The target is a bacterial protein containing a peptidase M15A C-terminal domain, and the sequence shown may be only one domain of it. Its site is a largely helical surface, addressed here by a 124-residue nanobody (VHH).

Target sequence: MILKEGVRTLGVSRELIIAFIIVNEVFRYFDYQFVVTSITDSKHSYKSLHYSGNAFDLRTRHIKDSKIIETIVNVIKERLGKDYDVVLEPDHIHIEYQPVF

Starting nanobody: QVQLQESGGGLVQAGGSLRLSCAASGRTLSIGLVGWFRQAPGKEREFVATVKWATGTTVYADFVKGRFTLSRDNAKNMVYLQMNSLKPEDTAVYYCGASTSLFIVTSARDYDYWGQGTQVTVSS

The predicted pose of the binder on its target:
């Protein structure tokens, strides 16, 4: 796991650390570098009902095969379970801890 | 669920070759490992070789160095073990195993699904 320059980890939840471990295992399986590009601890402004402070973005631009990206997303969703949102965006994957009550 | 079926075992003279096949079926074979283990009478199940199903990356036990080649064909859901330069000590039941592990694992306890096994007998 690599953190992009300027990414801070202070205040990262335990649930986000679990996600880092699982995502790192998936990326290692595919022989790709796992790069965290941002970590957020604030409310989302996009009409999200997610808990703030429990999200991160990871880089996808170094993965040229979109089928591999799609497989990575699906495996991450399966391994993390329903308490995490995994969203594929054009240039990153967004992962957020959002438990269902 | 993954179902595994081995084939291709038999009797061969020392120095000969066999090709083992493992047919895989089920919904969970998109990722993880498929590998070969062997068990001689009175011995524990021994790691032979494994492959990352999605990438084709292979790992071999030290004793097979250069003699066996593991390959897979995702389109046919097949894994193959080409065994060359066979020795009497290669005599065993060969098992195909599958694991959901994202790490390379070489212990039989880390494989969750198994075939019935195929007998390989190498005569001197």
């Amino acid at each position: 796991m690599i953190l992009k320059e300027g990414v801070r980890t202070l205040g990262v939840s335990r649930e986000l650390i679990i996600a880092f471990i699982i995502v790192n295992e998936v990326f290692r399986y595919f022989d790709y570098q796992f790069v965290v590009t941002s970590i957020t601890d604030s409310k989302h402004s996009y009409k999200s009902l997610h808990y703030s402070g429990n999200a991160f973005d990871l880089r996808t631009r170094h993965i040229k095969d979109s089928k591999i990206i799609e497989t990575i997303v699906n495996v991450i969703k399966e391994r993390l379970g329903k308490d995490y949102d995994v969203v594929l965006e054009p240039d990153h994957i967004h992962i957020e801890y959002q438990p269902v009550f | 669920q993954v179902q595994l079926q081995e084939s291709g075992g038999g009797l061969v003279q020392a120095g000969g070759s066999l090709r083992l096949s493992c047919a895989a079926s089920g919904r969970t074979l998109s990722i993880g490992l498929v590998g070969w283990f062997r068990q001689a009478p009175g011995k524990e199940r021994e790691f032979v070789a494994t492959v990352k199903w999605a990438t084709g990356t292979t790992v071999y036990a030290d004793f097979v160095k250069g003699r066996f080649t593991l390959s897979r064909d995702n389109a046919k859901n097949m894994v193959y073990l080409q065994m060359n330069s066979l020795k009497p000590e290669d005599t065993a039941v060969y098992y195909c195993g599958a694991s959901t592990s994202l790490f390379i694992v070489t212990s039989a306890r880390d494989y969750d699904y198994w075939g019935q096994g195929t007998q390989v007998t190498v005569s001197s």

The site comprises target helix residues E25, V26, R28, Y29, F30, T71, N74, V75, E78 and R79, plus loop residue D31. Numbering is sequential along each chain and follows no antibody scheme. All structures and outcomes are computed, and none has been confirmed by experiment. Each variant carries one nanobody mutation and is compared with the working design, the best found up to that point.

## Variant 1: L102D

L102D alters a CDR3 leucine that lies against target E25, V26, Y29 and R79. The mutation is predicted to weaken binding greatly and is dropped. The variant cannot be placed on the target with confidence. Aspartate probably fails because it brings a charge into a largely nonpolar contact, beside the like-charged target E25.

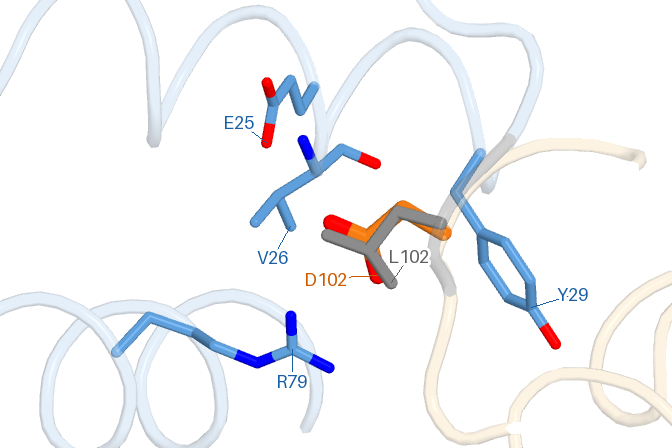
L102D overlaid on the earlier design's pose near target E25, V26, Y29 and R79, with the old side chain gray, the new one orange and target residues blue. Each close-up shows one of several predicted models, with close polar atoms joined by dashes; the text goes by what most predictions agree on, which may be fewer bonds.

## Variant 2: I31K

I31K replaces a CDR1 isoleucine that rests on target Y29, F30 and V75. Against the working design, this variant ranks far lower for predicted binding and is discarded. It yields no reliable binding geometry. A long, charged lysine is likely a poor match for these aromatic and aliphatic neighbours.

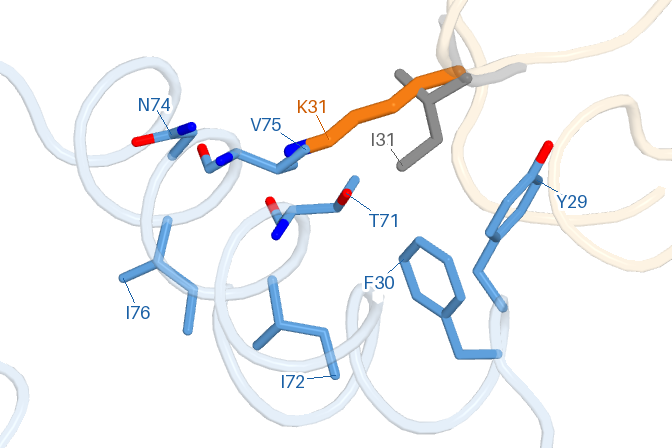
I31K overlaid on the earlier design's pose, with target residues including Y29, F30 and V75.

## Variant 3: L102Y

L102Y puts tyrosine in place of the leucine touching target E25, V26, Y29 and R79. With it, the nanobody is expected to bind less well, so leucine stays. The tyrosine hydrogen-bonds to target R79 and keeps the other packing except that with E25. Nanobody L29 reaches target E78, but nanobody I31 loses target Y29 and V75. The bulkier ring may disturb the neighbouring fit by more than its hydrogen bond repays.

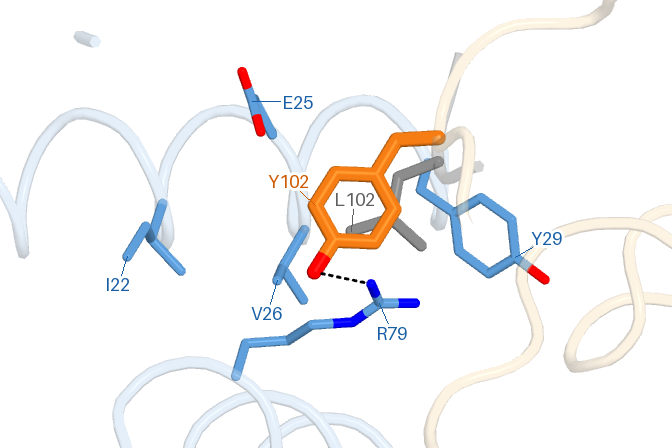
L102Y with target I22, E25, V26, Y29 and R79.

## Variant 4: I31V

I31V shortens the isoleucine that contacts target Y29, F30 and V75. The mutation strengthens predicted binding, and this variant becomes the working design. Valine touches the same residues, so the contacts do not explain the gain. A smaller side chain that remains nonpolar and β-branched may simply fit more easily.

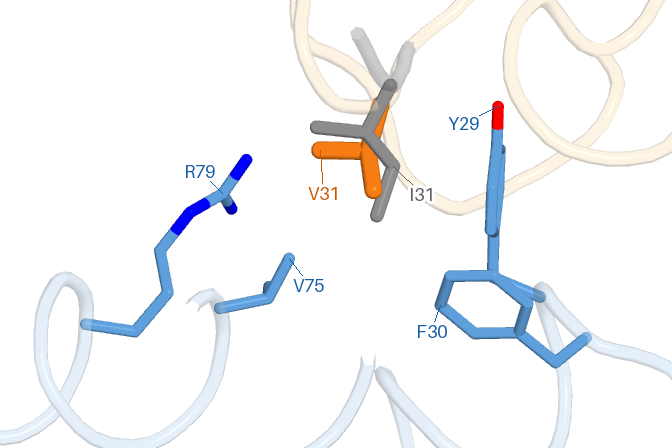
I31V with target Y29, F30, V75 and R79.

## Variant 5: G32Y

G32Y adds a side chain to a CDR1 glycine whose backbone hydrogen-bonds to target Y29. The variant ranks about level with the working design for predicted binding and is not kept. Tyrosine preserves that bond, lies against target Y29 and V75, and hydrogen-bonds to target E78. Nanobody S30 and K52 also gain hydrogen bonds, to target E78 and the R28 backbone respectively. However, nanobody V31 loses its packing, so the gains and losses may cancel.

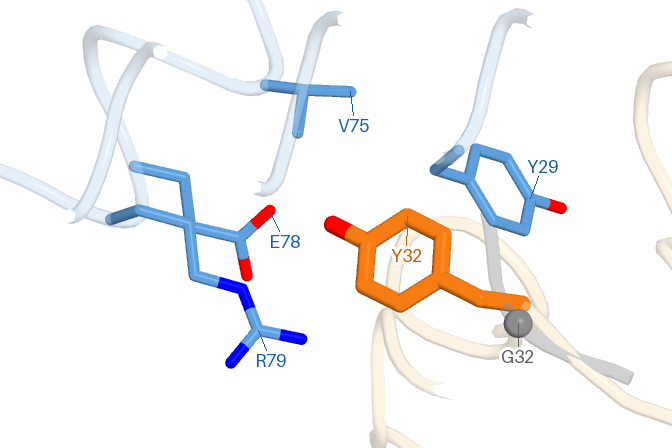
G32Y with target Y29, V75, E78 and R79.

## Variant 6: V31M

V31M lengthens the valine lying against target Y29, F30 and V75. With methionine in place, the nanobody is expected to bind far worse, and valine is retained. No dependable pose emerges. Methionine is uncharged yet fares poorly like lysine, which suggests that position 31 needs a short, branched shape as well as nonpolar character.

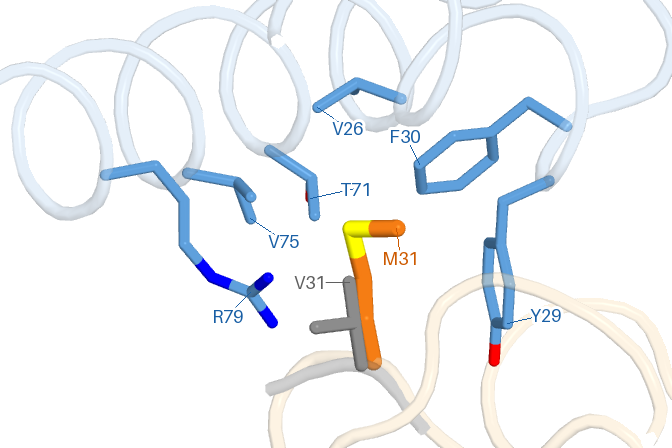
V31M with target residues including Y29, F30 and V75.

## Variant 7: G32V

G32V returns to the glycine that bonds through its backbone to target Y29. The mutation leaves predicted binding essentially unchanged, and glycine stays. Valine keeps the bond and adds packing on target Y29, while the backbone of nanobody S30 bonds to target R79. Nanobody V31 again loses its packing. Both side chains tried at position 32 thus appear to trade one contact for another.

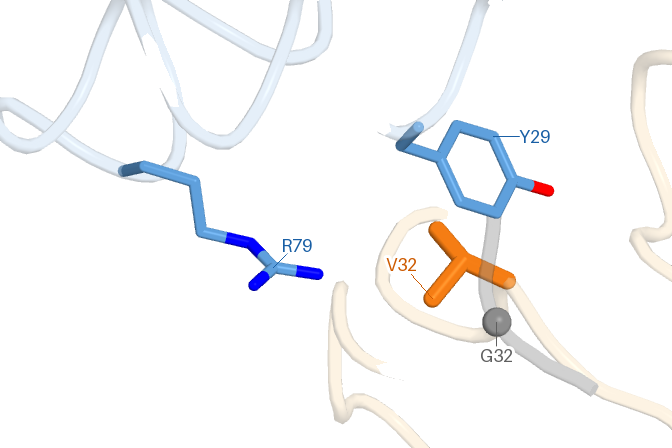
G32V with target Y29 and R79.

## Variant 8: F103R

F103R changes a CDR3 phenylalanine that leans on target E25. Compared with the working design, the variant ranks higher for predicted binding and replaces it, carrying I31V along. Arginine forms a salt bridge with target E25, and nanobody K52 gains a hydrogen bond to the target R28 backbone. A positive charge probably complements the glutamate better than an aromatic ring does.

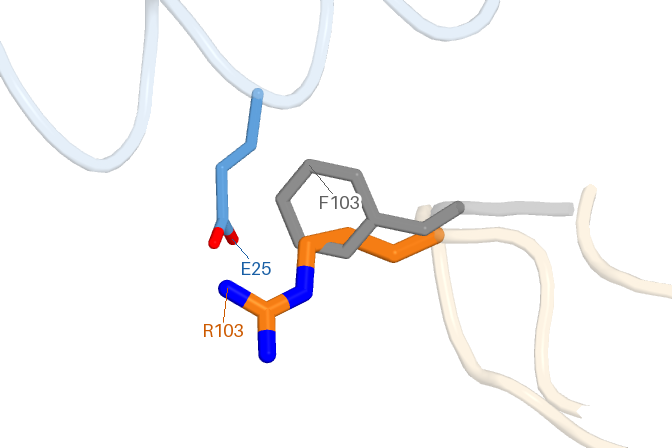
F103R with target E25.

## Variant 9: L102F

L102F tests phenylalanine at the leucine contacting target E25, V26, Y29 and R79. The nanobody is expected to bind worse with this mutation, which is dropped. The ring keeps all those partners and adds target V75, but the backbone hydrogen bond from nanobody T100 to target R79 disappears. As with tyrosine, the extra bulk seems to come at the expense of nearby contacts.

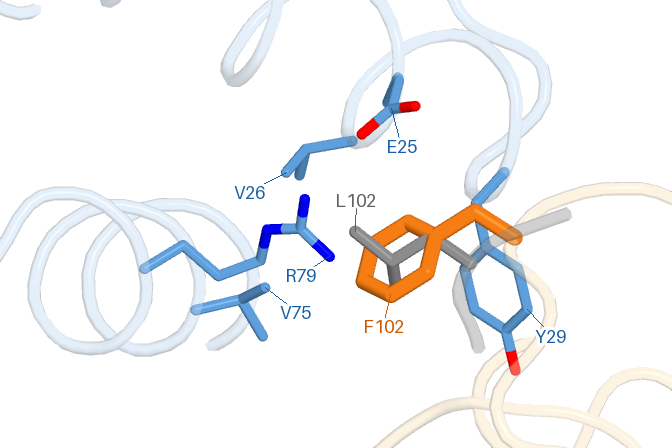
L102F with target E25, V26, Y29, V75 and R79.

## Variant 10: L102D

L102D is now made alongside I31V and F103R, with the leucine still resting on target E25, V26, Y29 and R79. It sharply weakens predicted binding and is rejected. Once more, no pose can be assigned with confidence. The neighbouring salt bridge evidently cannot offset the likely cost of putting a carboxylate in this nonpolar contact.

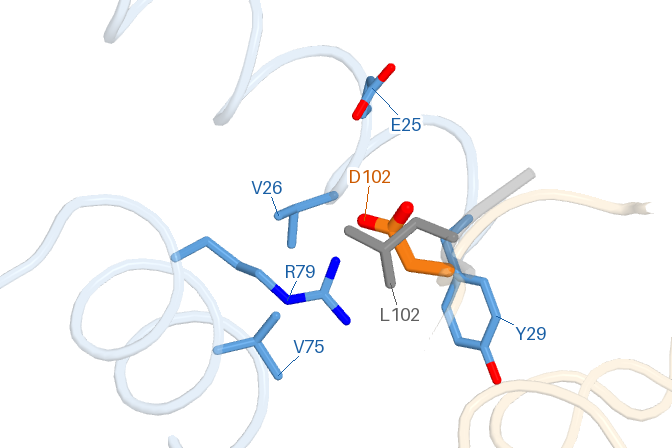
L102D overlaid on the earlier design's pose near target E25, V26, Y29, V75 and R79.

## Variant 11: A54Y

A54Y enlarges a CDR2 alanine that touches target Y29 and F30 and bonds to Y29 through its backbone. The variant ranks above the working design for predicted binding and takes its place. Tyrosine keeps these contacts and extends to target T71 and V75. Nanobody L29 now meets target E78, the nanobody S30 backbone bonds to target R79, and nanobody T55 touches target Y29. Nanobody V31 loses its packing on target Y29, F30 and V75. The ring probably takes over that patch and covers it more fully.

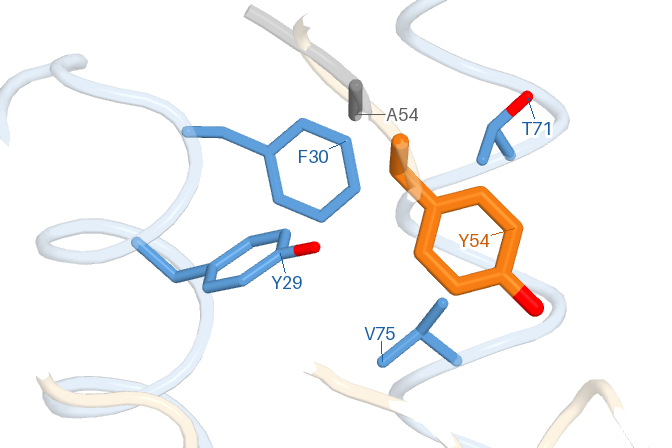
A54Y with target Y29, F30, T71 and V75.

## Variant 12: T55I

T55I removes the hydroxyl from a CDR2 threonine lying against target Y29 and F30. With isoleucine, the nanobody is expected to bind about as well, and threonine is kept. The new side chain touches only target F30. Added nonpolar character seems to offer little here.

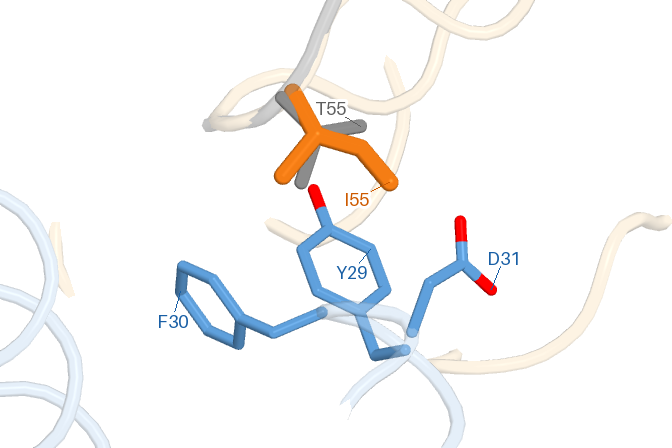
T55I with target Y29, F30 and D31.

## Variant 13: T57S

T57S trims a CDR2 threonine that only grazes target D31. Predicted binding is essentially unchanged, and the mutation is not adopted. Serine makes no persistent target contact, so the original touch probably contributes little.

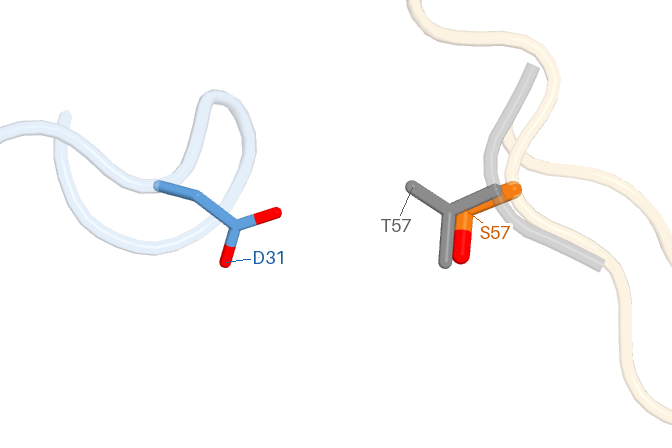
T57S with target D31.

## Variant 14: T58A

T58A alters a CDR2 threonine with no lasting target contact. The variant ranks about equal to the working design for predicted binding and is set aside. Alanine also stays clear of the target, consistent with a position outside the interface.

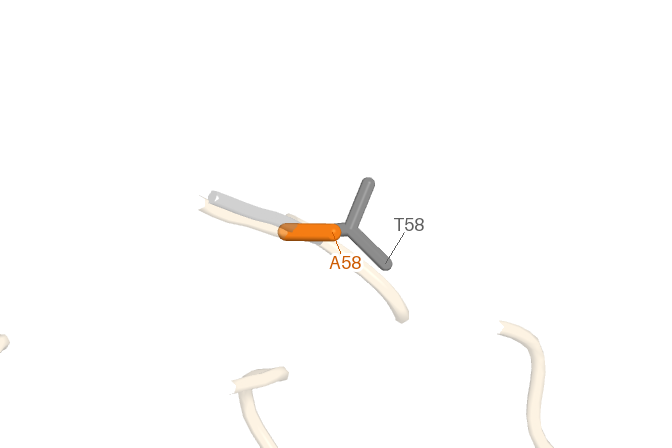
T58A, with no target residue close enough to be drawn.

## Variant 15: R27N

R27N removes the charge of a CDR1 arginine that forms a salt bridge with target E78. The nanobody is expected to bind much as before, and arginine stays. Asparagine hydrogen-bonds to the same glutamate. Either a neutral polar partner suffices, or this contact matters little.

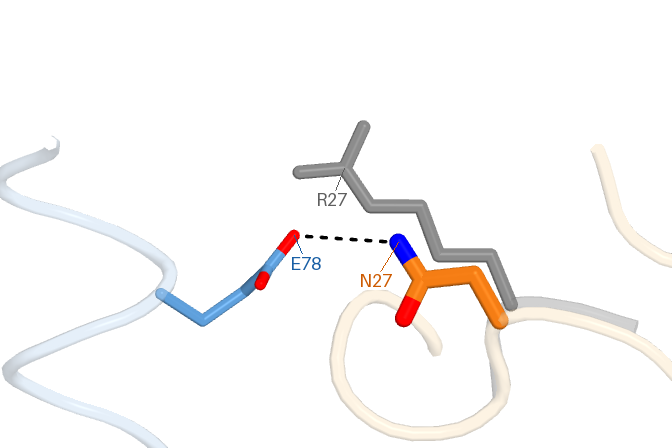
R27N with target E78.

## Variant 16: K52L

K52L replaces a CDR2 lysine that lies against target Y29 and hydrogen-bonds to its backbone. The mutation weakens predicted binding and is dropped. Leucine keeps the packing but cannot form the bond, which is the likely cause. It also removes a positive charge near target D31, with which this lysine forms a salt bridge in the starting design.

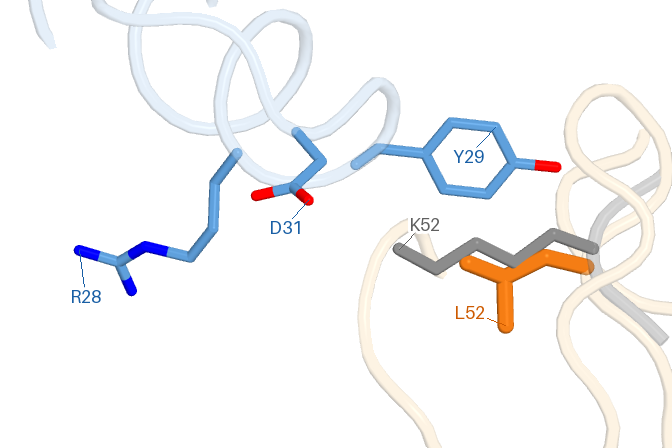
K52L with target R28, Y29 and D31.

## Variant 17: G56S

G56S adds a small polar side chain to a CDR2 glycine that has no stable target contact. The variant ranks alongside the working design for predicted binding and is not kept. Serine does not engage the target either. Nanobody S30 gains packing on target E78, apparently to little effect.

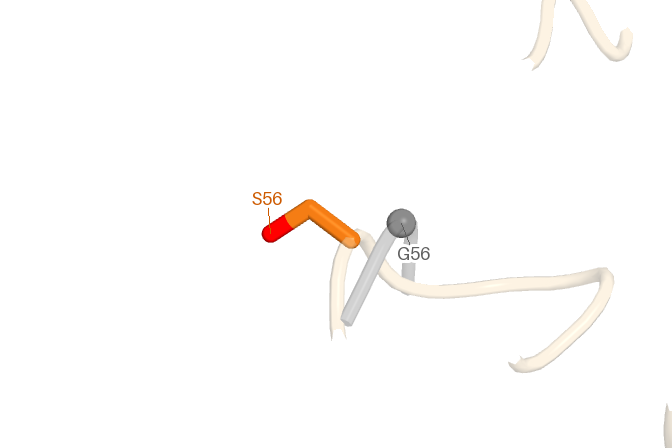
G56S, with no target residue close enough to be drawn.

## Final design

The best design overall is variant 11, which combines I31V, A54Y and F103R. Its predicted binding ranks far above that of the starting nanobody, although confidence in the modelled interface is only moderate.

Final nanobody: QVQLQESGGGLVQAGGSLRLSCAASGRTLSVGLVGWFRQAPGKEREFVATVKWYTGTTVYADFVKGRFTLSRDNAKNMVYLQMNSLKPEDTAVYYCGASTSLRIVTSARDYDYWGQGTQVTVSS

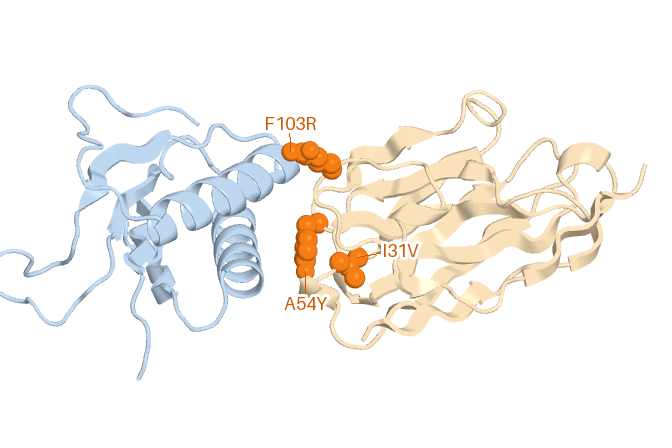
The whole final complex, with the target pale blue, the nanobody pale orange and the side chains that differ from the start as orange spheres.

## What the target wants from a binder

The predictions favor an interface centred on target Y29, which receives backbone hydrogen bonds from nanobody G32, W53 and Y54. Around it, they favor tyrosine at nanobody position 54, reaching target F30, T71 and V75, and leucine at 102, against target E25, V26, Y29 and R79. Nanobody position 31 does best with a short, branched nonpolar residue, even though V31 has no steady target contact in the final model.

Among polar contacts, the predictions favor lysine at nanobody position 52, bonding to the target Y29 backbone, and arginine at 103, pairing with target E25 despite the like charge of nearby target R28. The backbones of nanobody S30 and T100 hold target R79. The mutations tried at nanobody positions 27, 32 and 55 to 58 make little predicted difference.

The changes to avoid are aspartate or an aromatic ring at nanobody position 102, long side chains such as lysine or methionine at 31, and loss of the hydrogen-bond donor at 52. Added contacts are not enough in themselves, and appear to help only when they outweigh those they displace.